The target was an acylphosphatase from Eumetazoa.

Target sequence: MSLLDKLVRIAVSIIIIDLQYTRLTALEHSLAGWVMNTSHKTVVGQLQGKKASVRLMKKWLKETGSPKSRIDRCKFSNEKTISSLEFSTFTIRK

Starting antibody Fv, with VH and VL each numbered sequentially: VH: DVQLQESGPSLVKPSQTLSLTCSVTGDSVSSGNWSWIRKFPGNRLEYMGYVDLSGGAEYNPSLKSRISITRDTSKNQYYLDLNSVTTEDTATYYCANLPLKYWGQGTLVTVSA VL: DIVLTQSPATLSVTPGNSVSLSCRASQSVNKLLHWYQQKSHESPRLLIKYASELVSGIPSRFSGSGSGTDFTLSINSVETEDFGMYFCQQVNTEHLTFGGGTKLEIK

In silico complex, binder last:
């Protein structure tokens, strides 16, 4: 496995976003993981996949959902290189 | 970029299994989610299901009892098997990625005695 | 299942004029609706994703709008290569469904 194919995982917290839109976009980038609503109308989750795919998804999350505002709508934490995916697909959790 | 191509028989008899292959180039079958769609005479499109990153599958409930979608990562192919076909299964069959951005050219399958 | 009703079934237009195609969902799909073009003997081509996002490589004369249950595909100044079938598709559920299509034909 080359360095270009390194797998990473990262946690996300998103102020406002549609869960299905997020899931479909994650699938488009071949990412595994999950997202869910919190009791505070925010979305939390985890992204796993190739480092390049995670970067594209992070860019999308920062730029999508509010075309008129530059306020940060998401936070990323706990980025870590992993040896294998921990999820088989990308799901919406309850 | 990513290219998909369907192959398989163009004629299948009623009660037989319709089996199609999708060959994928420009991406790995193991790295994506891959689907089958069909278009009936009269231009009605029906989503059939997909195979996921783990090789598991999700199916349209109307087909669930007779459909199977599988893959072979060593050949970079995925497959459609539709059991117990009738003349109502006559359609053009397409393979496509999920979210249906890249499509194959389609293959017409006629179910006729 | 979410039913998508497209209208009109057939739309005749002279090249150079503008048109709007309608897709109505039986229940809200938020902005989770795509538009496809399919010309004779070709596979479907994704034009618009998520109601209004133009796909890279699609001419800017195509645009999409709507949210909830009512969606519109607009083609500004129709060109001869635009004639064919247009389908909407909802992606709000895992059981993706398509509309019945609108045929765009020369007047």
């Amino acid at each position: 496995m080359s360095l270009l194919d390194k797998l990473v995982r990262i946690a996300v917290s998103i102020i406002i976003i549609d869960l299905q839109y997020t899931r479909l976009t994650a699938l488009e980038h071949s990412l595994a993981g999950w997202v869910m609503n919190t009791s505070h109308k925010t979305v939390v989750g985890q992204l796993q996949g190739k480092k390049a795919s995670v970067r594209l998804m992070k860019k999308w999350l920062k730029e999508t959902g509010s075309p008129k505002s530059r306020i940060d709508r998401c936070k990323f934490s706990n980025e870590k290189t992993i040896s294998s995916l921990e999820f088989s697909t990308f799901t919406i959790r309850k | 970029d990513v290219q998909l191509q369907e192959s398989g028989p163009s004629l299948v008899k009623p009660s037989q299994t319709l089996s199609l292959t999708c060959s994928v180039t420009g991406d790995s079958v193991s790295s994506g989610n891959w689907s089958w769609i069909r278009k009936f005479p009269g231009n009605r499109l029906e989503y059939m299901g997909y195979v996921d990153l783990s090789g598991g599958a999700e199916y349209n409930p109307s087909l669930k009892s007779r459909i199977s979608i599988t893959r072979d990562t060593s050949k970079n192919q995925y497959y459609l098997d539709l059991n117990s076909v009738t003349t109502e299964d006559t359609a053009t069959y397409y393979c496509a990625n999920l979210p249906l951005k890249y499509w194959g050219q389609g293959t017409l399958v006629t179910v006729s005695a | 299942d979410i039913v998508l009703t497209q209208s009109p079934a057939t739309l005749s237009v002279t090249p150079g004029n503008s048109v709007s195609l309608s897709c109505r969902a039986s229940q809200s799909v938020n902005k989770l609706l795509h538009w496809y073009q399919q010309k004779s003997h070709e596979s479907p081509r994704l034009l618009i994703k998520y109601a209004s996002e133009l796909v890279s490589g699609i001419p800017s004369r195509f645009s999409g709008s709507g949210s909830g249950t009512d969606f519109t595909l607009s083609i500004n100044s129709v060109e001869t290569e635009d004639f064919g079938m247009y389908f909407c598709q909802q992606v709000n559920t895992e059981h993706l469904t398509f509309g019945g299509g609108t045929k765009l034909e020369i007047k």

The structures and binding outcomes described here were all computational predictions, not measurements.

The first candidate changed VL tyrosine 50 to asparagine in CDR-L2, where the ring rested against the target's helical residues Tyr21 and Leu24. It underperformed the starting design in silico by a wide margin, and no reliable binding pose emerged. A short amide probably could not cover that hydrophobic patch as the ring had.

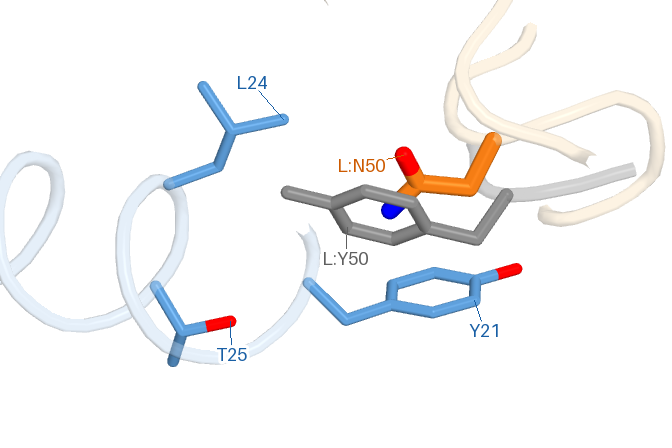
VL tyrosine 50 to asparagine near target Tyr21, Leu24 and Thr25, with the old side chain gray, the new one orange and target residues blue. Each close-up shows one of several predicted models, with close polar atoms joined by dashes; the text goes by what most predictions agree on, which may be fewer bonds.

Next came VH asparagine 33 to aspartate in CDR-H1, at a residue that only grazed target Leu27 and Thr89. This fell far below the parent in silico, with no trustworthy pose. Since the two side chains are nearly the same size, the likely problem was a negative charge beside a partly nonpolar surface.

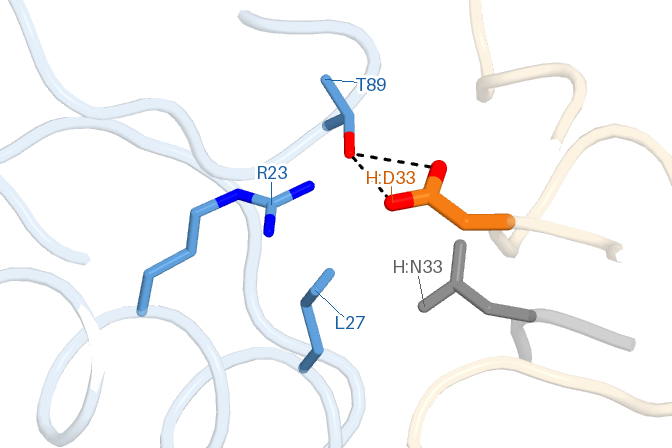
VH asparagine 33 to aspartate, with target Arg23, Leu27 and Thr89.

Another candidate combined VH asparagine 33 to aspartate with VH serine 31 to arginine and VL asparagine 92 to leucine. VH Ser31 had a backbone hydrogen bond to target Ser30, while VL Asn92 in CDR-L3 brushed target Gln20. The trio heavily underperformed in silico and could not be placed with confidence. The aspartate had been damaging enough alone, so this said little about the other two mutations.

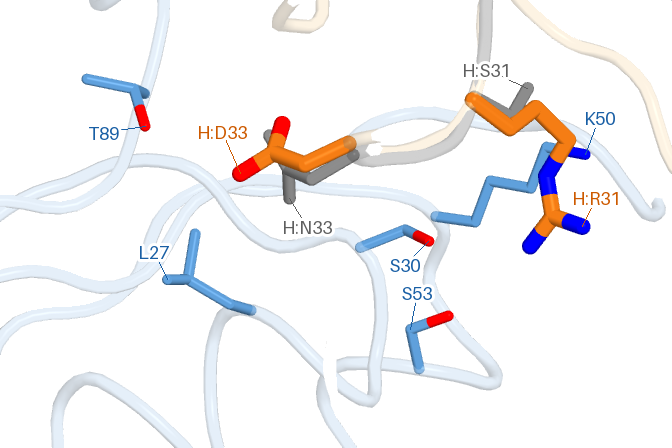
VH asparagine 33 to aspartate and serine 31 to arginine, overlaid on the parent's pose, with target Leu27, Ser30, Lys50, Ser53 and Thr89.

VL asparagine 30 to aspartate was then paired with VL asparagine 92 to valine. The former, in CDR-L1, hydrogen bonded to target Asp18, and the latter lightly touched target Gln20. In silico the pair badly underperformed the parent, leaving the pose uncertain. Repulsion between the new aspartate and target Asp18 was plausible, though neither mutation was tested alone.

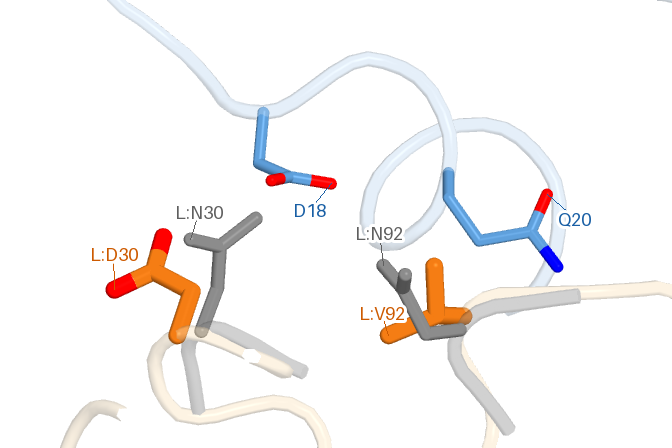
VL asparagine 30 to aspartate and asparagine 92 to valine, overlaid on the parent's pose, with target Asp18 and Gln20.

The following candidate changed VH asparagine 33 to tyrosine, again at the residue that skimmed target Leu27 and Thr89. It greatly outperformed the starting design in silico and became the parent. The tyrosine packed against target Leu27, Ser30 and Thr89 and hydrogen bonded to the backbone of target Leu31. It seemed to fill space that asparagine and aspartate were too short to occupy, offering both a broad ring and an uncharged polar tip.

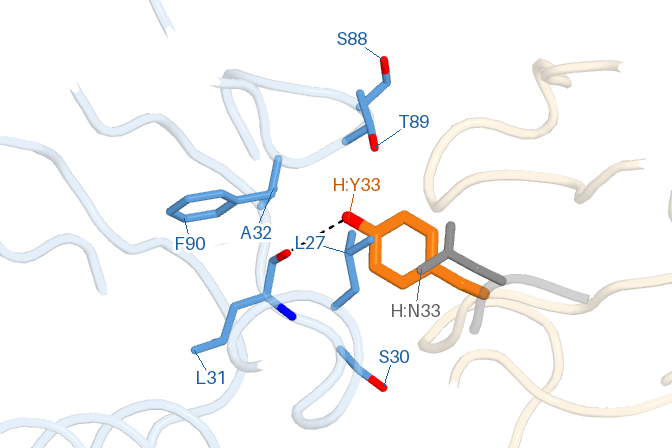
VH asparagine 33 to tyrosine, with target Leu27, Ser30, Leu31, Ala32, Ser88, Thr89 and Phe90.

Next door, VH glycine 32 to valine altered a residue in marginal contact with target Ser30. The candidate ran level with the parent in silico and was not kept. Valine made no more of Ser30 than glycine had. Elsewhere, VH Leu98 gained packing on target Leu27 and VH Leu53 lost it on target Ala32, shifts that may have cancelled.

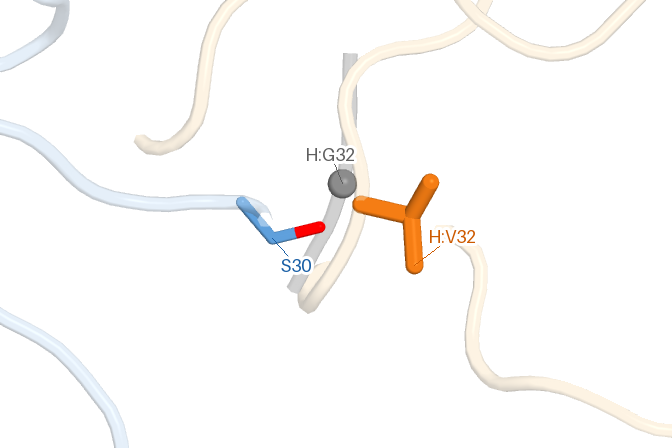
VH glycine 32 to valine, with target Ser30.

In CDR-L2, VL glutamate 53 to phenylalanine replaced a hydrogen bond partner of target Tyr21. Performance in silico was about the same, and the parent stayed. The ring scarcely reached Tyr21, so giving up the hydrogen bond apparently cost little.

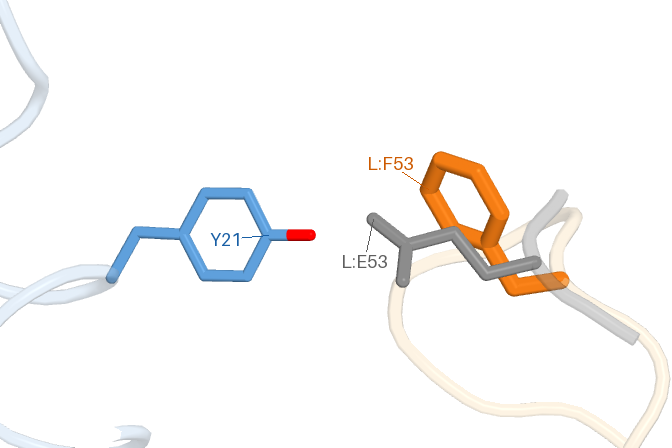
VL glutamate 53 to phenylalanine, with target Tyr21.

VL leucine 32 to glutamine addressed a CDR-L1 residue that lay against target Gln20 and Tyr21. This one underperformed the parent in silico. Glutamine hydrogen bonded to target Asp18 but lost the packing on the helix, and an exposed polar bond was probably poor payment for that nonpolar cover.

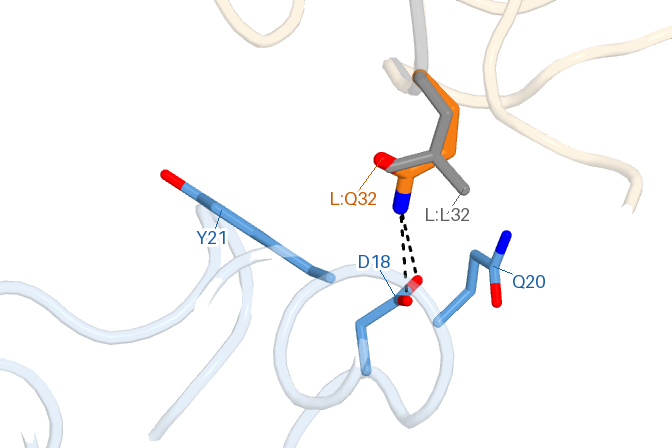
VL leucine 32 to glutamine, with target Asp18, Gln20 and Tyr21.

In CDR-H2 came VH leucine 53 to isoleucine. The leucine packed against target Ala32 and Leu85, and its backbone hydrogen bonded to that of target Ser88. In silico, the isomer underperformed. It kept both packing partners but lost the hydrogen bond here, perhaps because branching close to the backbone made the fit against the target loop less comfortable.

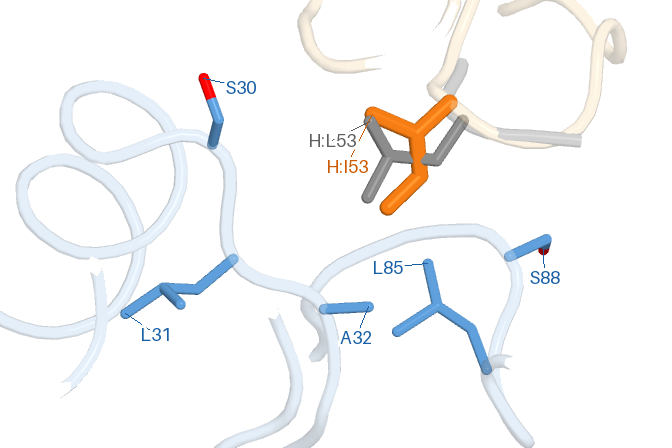
VH leucine 53 to isoleucine, with target Ser30, Leu31, Ala32, Leu85 and Ser88.

VH leucine 98 to alanine trimmed a CDR-H3 side chain that had only fleeting contact with target Leu27 and Glu28. The candidate matched the parent in silico and was set aside. Alanine made no lasting contact with the target, which suggested that the leucine had contributed little.

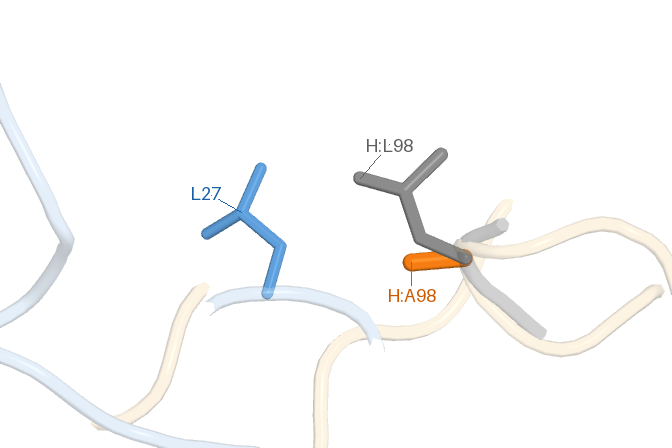
VH leucine 98 to alanine, with target Leu27.

VH leucine 98 to phenylalanine was then tried with VL leucine 32 to phenylalanine. The VH leucine just reached target Leu27 and Glu28, while the VL leucine covered target Gln20 and Tyr21. Together they outperformed the parent in silico, and both were carried forward. VH Phe98 packed against target Leu24 and Leu27, and VL Phe32 added Leu24 to its existing partners, although VL Val91 lost its packing there. Fuller burial of the target's helical leucines was the likely benefit, but the credit could not be divided.

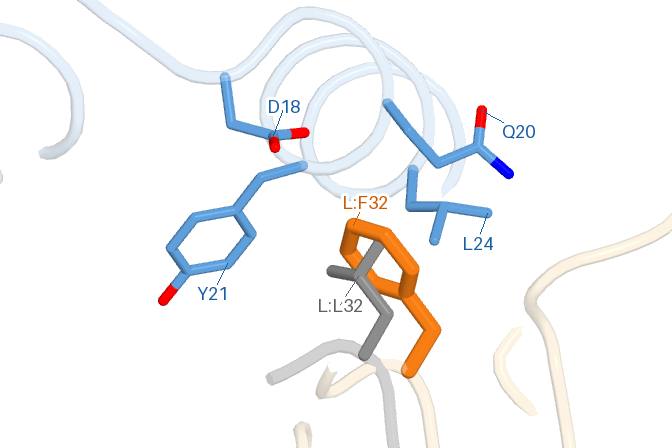
VL leucine 32 to phenylalanine, with target Asp18, Gln20, Tyr21 and Leu24.

The next candidate carried VH glycine 32 to methionine, VH serine 54 to asparagine and VL glutamate 94 to tyrosine. The glycine grazed target Ser30, the serine leaned on target Ser88, and the glutamate formed a salt bridge with target Arg23. The set underperformed in silico. VH Met32 still hardly met Ser30, while VH Asn54 kept Ser88 and added a hydrogen bond to the backbone of target Phe87. VL Tyr94 packed against and hydrogen bonded to Arg23, and VL Val91 regained target Leu24. Losing the charge pair may have hurt, but the contacts gave no clear explanation.

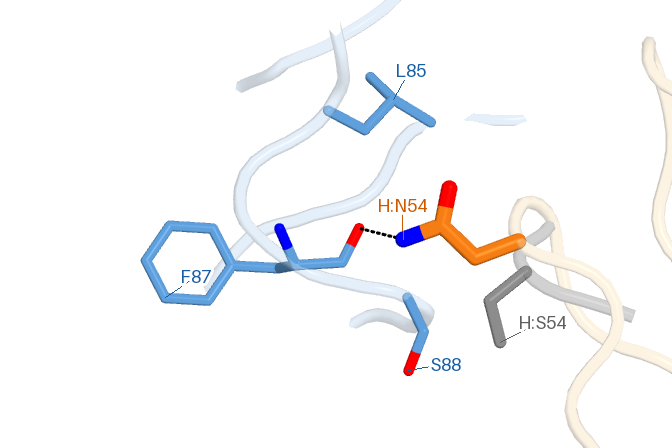
VH serine 54 to asparagine, with target Leu85, Phe87 and Ser88.

VL glutamate 53 to glutamine removed the charge from the side chain that hydrogen bonded to target Tyr21. It neither outperformed nor underperformed in silico, so the parent stood. Glutamine preserved the bond. Taken with the earlier phenylalanine, this marked the position as tolerant.

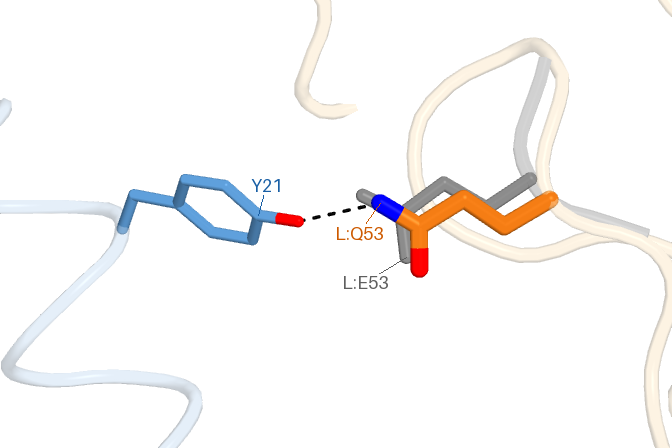
VL glutamate 53 to glutamine, with target Tyr21.

VH tyrosine 33 to isoleucine, VH leucine 53 to isoleucine and VL tyrosine 50 to phenylalanine were tested together. VH Tyr33 engaged target Leu27, Ser30, Thr89 and the Leu31 backbone, and VH Leu53 met target Ala32, Leu85 and the Ser88 backbone. VL Tyr50 covered target Tyr21, Leu24 and Glu28 and by now hydrogen bonded to that glutamate. The candidate underperformed sharply in silico. VH Ile33 retained only Thr89, and VL Phe50, lacking the hydroxyl, lost Glu28. VH Ile53 kept Leu85 and, this time, the backbone bond, but traded packing on Ala32 for Ser88. VL Val91 picked up target Leu24. The lost tyrosine contacts probably mattered, although VH Ile53 had also been unfavorable alone.

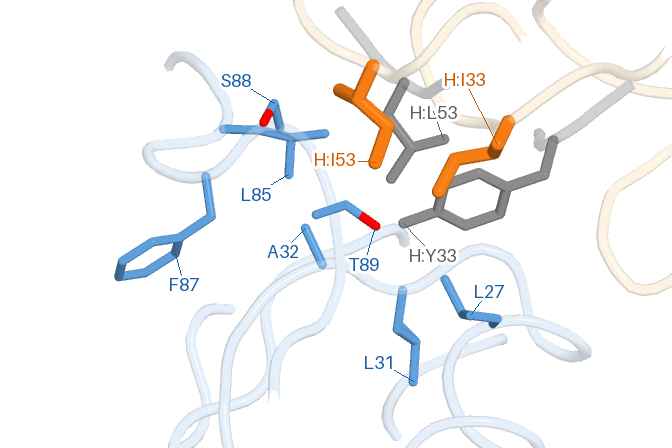
VH leucine 53 to isoleucine and tyrosine 33 to isoleucine, with target Leu27, Leu31, Ala32, Leu85, Phe87, Ser88 and Thr89.

Another combination was VH proline 99 to glycine, VL phenylalanine 32 to leucine and VL glutamate 53 to glutamine. The CDR-H3 proline pressed on target Glu28, the phenylalanine covered target Gln20, Tyr21 and Leu24, and the glutamate hydrogen bonded to Tyr21. This candidate outperformed the parent in silico and replaced it, bringing all three mutations along. VH Gly99 scarcely touched Glu28, but neighboring VH Phe98 now packed there. VL Leu32 ceded Leu24 to VL Val91, and VL Gln53 kept the Tyr21 bond. VL Asn92 lost a backbone hydrogen bond to Gln20, and VL Glu94 its salt bridge to target Arg23. A more flexible CDR-H3 may have let Phe98 settle against the helix, but the glycine was never tested by itself.

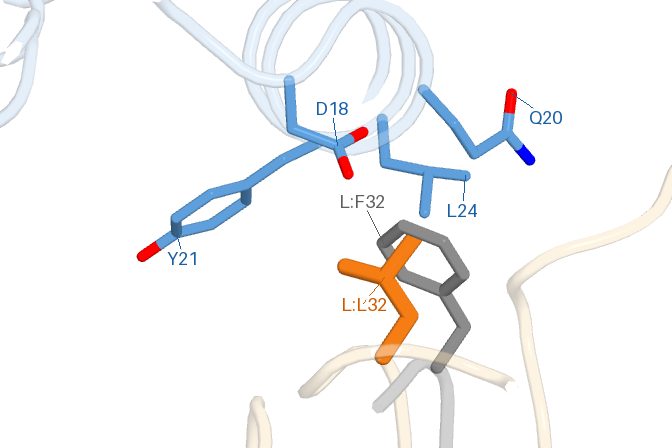
VL phenylalanine 32 to leucine, with target Asp18, Gln20, Tyr21 and Leu24.

VL leucine 32 to phenylalanine was then paired with VL leucine 96 to phenylalanine. The first leucine sat against target Gln20 and Tyr21, and the second, in CDR-L3, had no consistent target contact. In silico the result was a tie, and neither mutation was kept. VL Phe32 extended to target Asp18 and Leu24, VL Phe96 brushed Leu24, and the bonds from VL Asn92 and VL Glu94 returned. These extra contacts brought no predicted advantage, suggesting that leucine was already sufficient at VL 32.

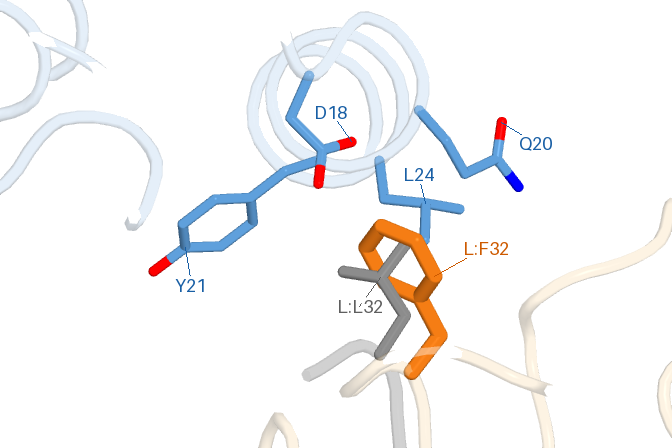
VL leucine 32 to phenylalanine, with target Asp18, Gln20, Tyr21 and Leu24.

The best design overall differed from the start by VH Tyr33, VH Phe98, VH Gly99 and VL Gln53. It far outperformed the starting design in silico, with a confidently predicted interface.

Its sequence was: VH: DVQLQESGPSLVKPSQTLSLTCSVTGDSVSSGYWSWIRKFPGNRLEYMGYVDLSGGAEYNPSLKSRISITRDTSKNQYYLDLNSVTTEDTATYYCANFGLKYWGQGTLVTVSA VL: DIVLTQSPATLSVTPGNSVSLSCRASQSVNKLLHWYQQKSHESPRLLIKYASQLVSGIPSRFSGSGSGTDFTLSINSVETEDFGMYFCQQVNTEHLTFGGGTKLEIK

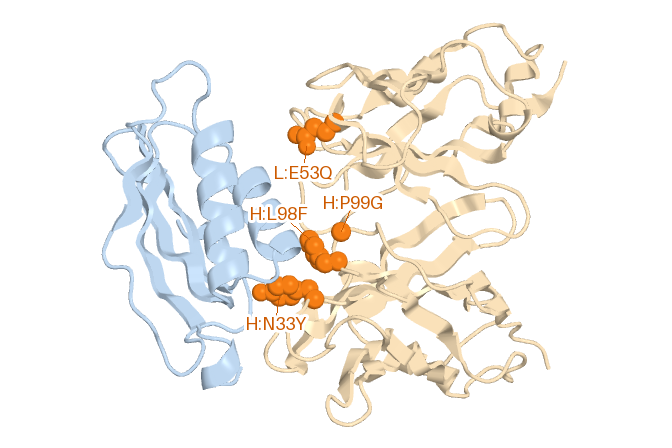
The whole final complex, with the target pale blue, the binder pale orange and side chains that differ from the start as orange spheres.

For this target, the predictions favored aromatic and nonpolar cover over the helical face formed by Tyr21, Leu24 and Leu27, with hydrogen bonds around its edges. The clearest preference was tyrosine at VH 33, reaching target Leu27, Thr89 and the Leu31 backbone. Tyrosine at VL 50 suited target Tyr21, Leu24 and Glu28, while VL 32 took leucine or phenylalanine against target Gln20 and Tyr21. Leucine was preferred at VH 53, beside target Ala32, Leu85 and Ser88. VH Phe98 and Gly99 were favored too, though only as parts of combinations. The best model also retained the salt bridge from framework VL Lys49 to target Glu28, and backbone hydrogen bonds from VH Ser31 to target Ser30 and from VL Val91 to target Gln20.

VL 53 and VH 32 appeared permissive, and the salt bridge to target Arg23 was not essential. The predictions argued against aspartate at VH 33, polar amides at VL 32 or VL 50, isoleucine at VH 53 and, less certainly, an acidic residue facing target Asp18.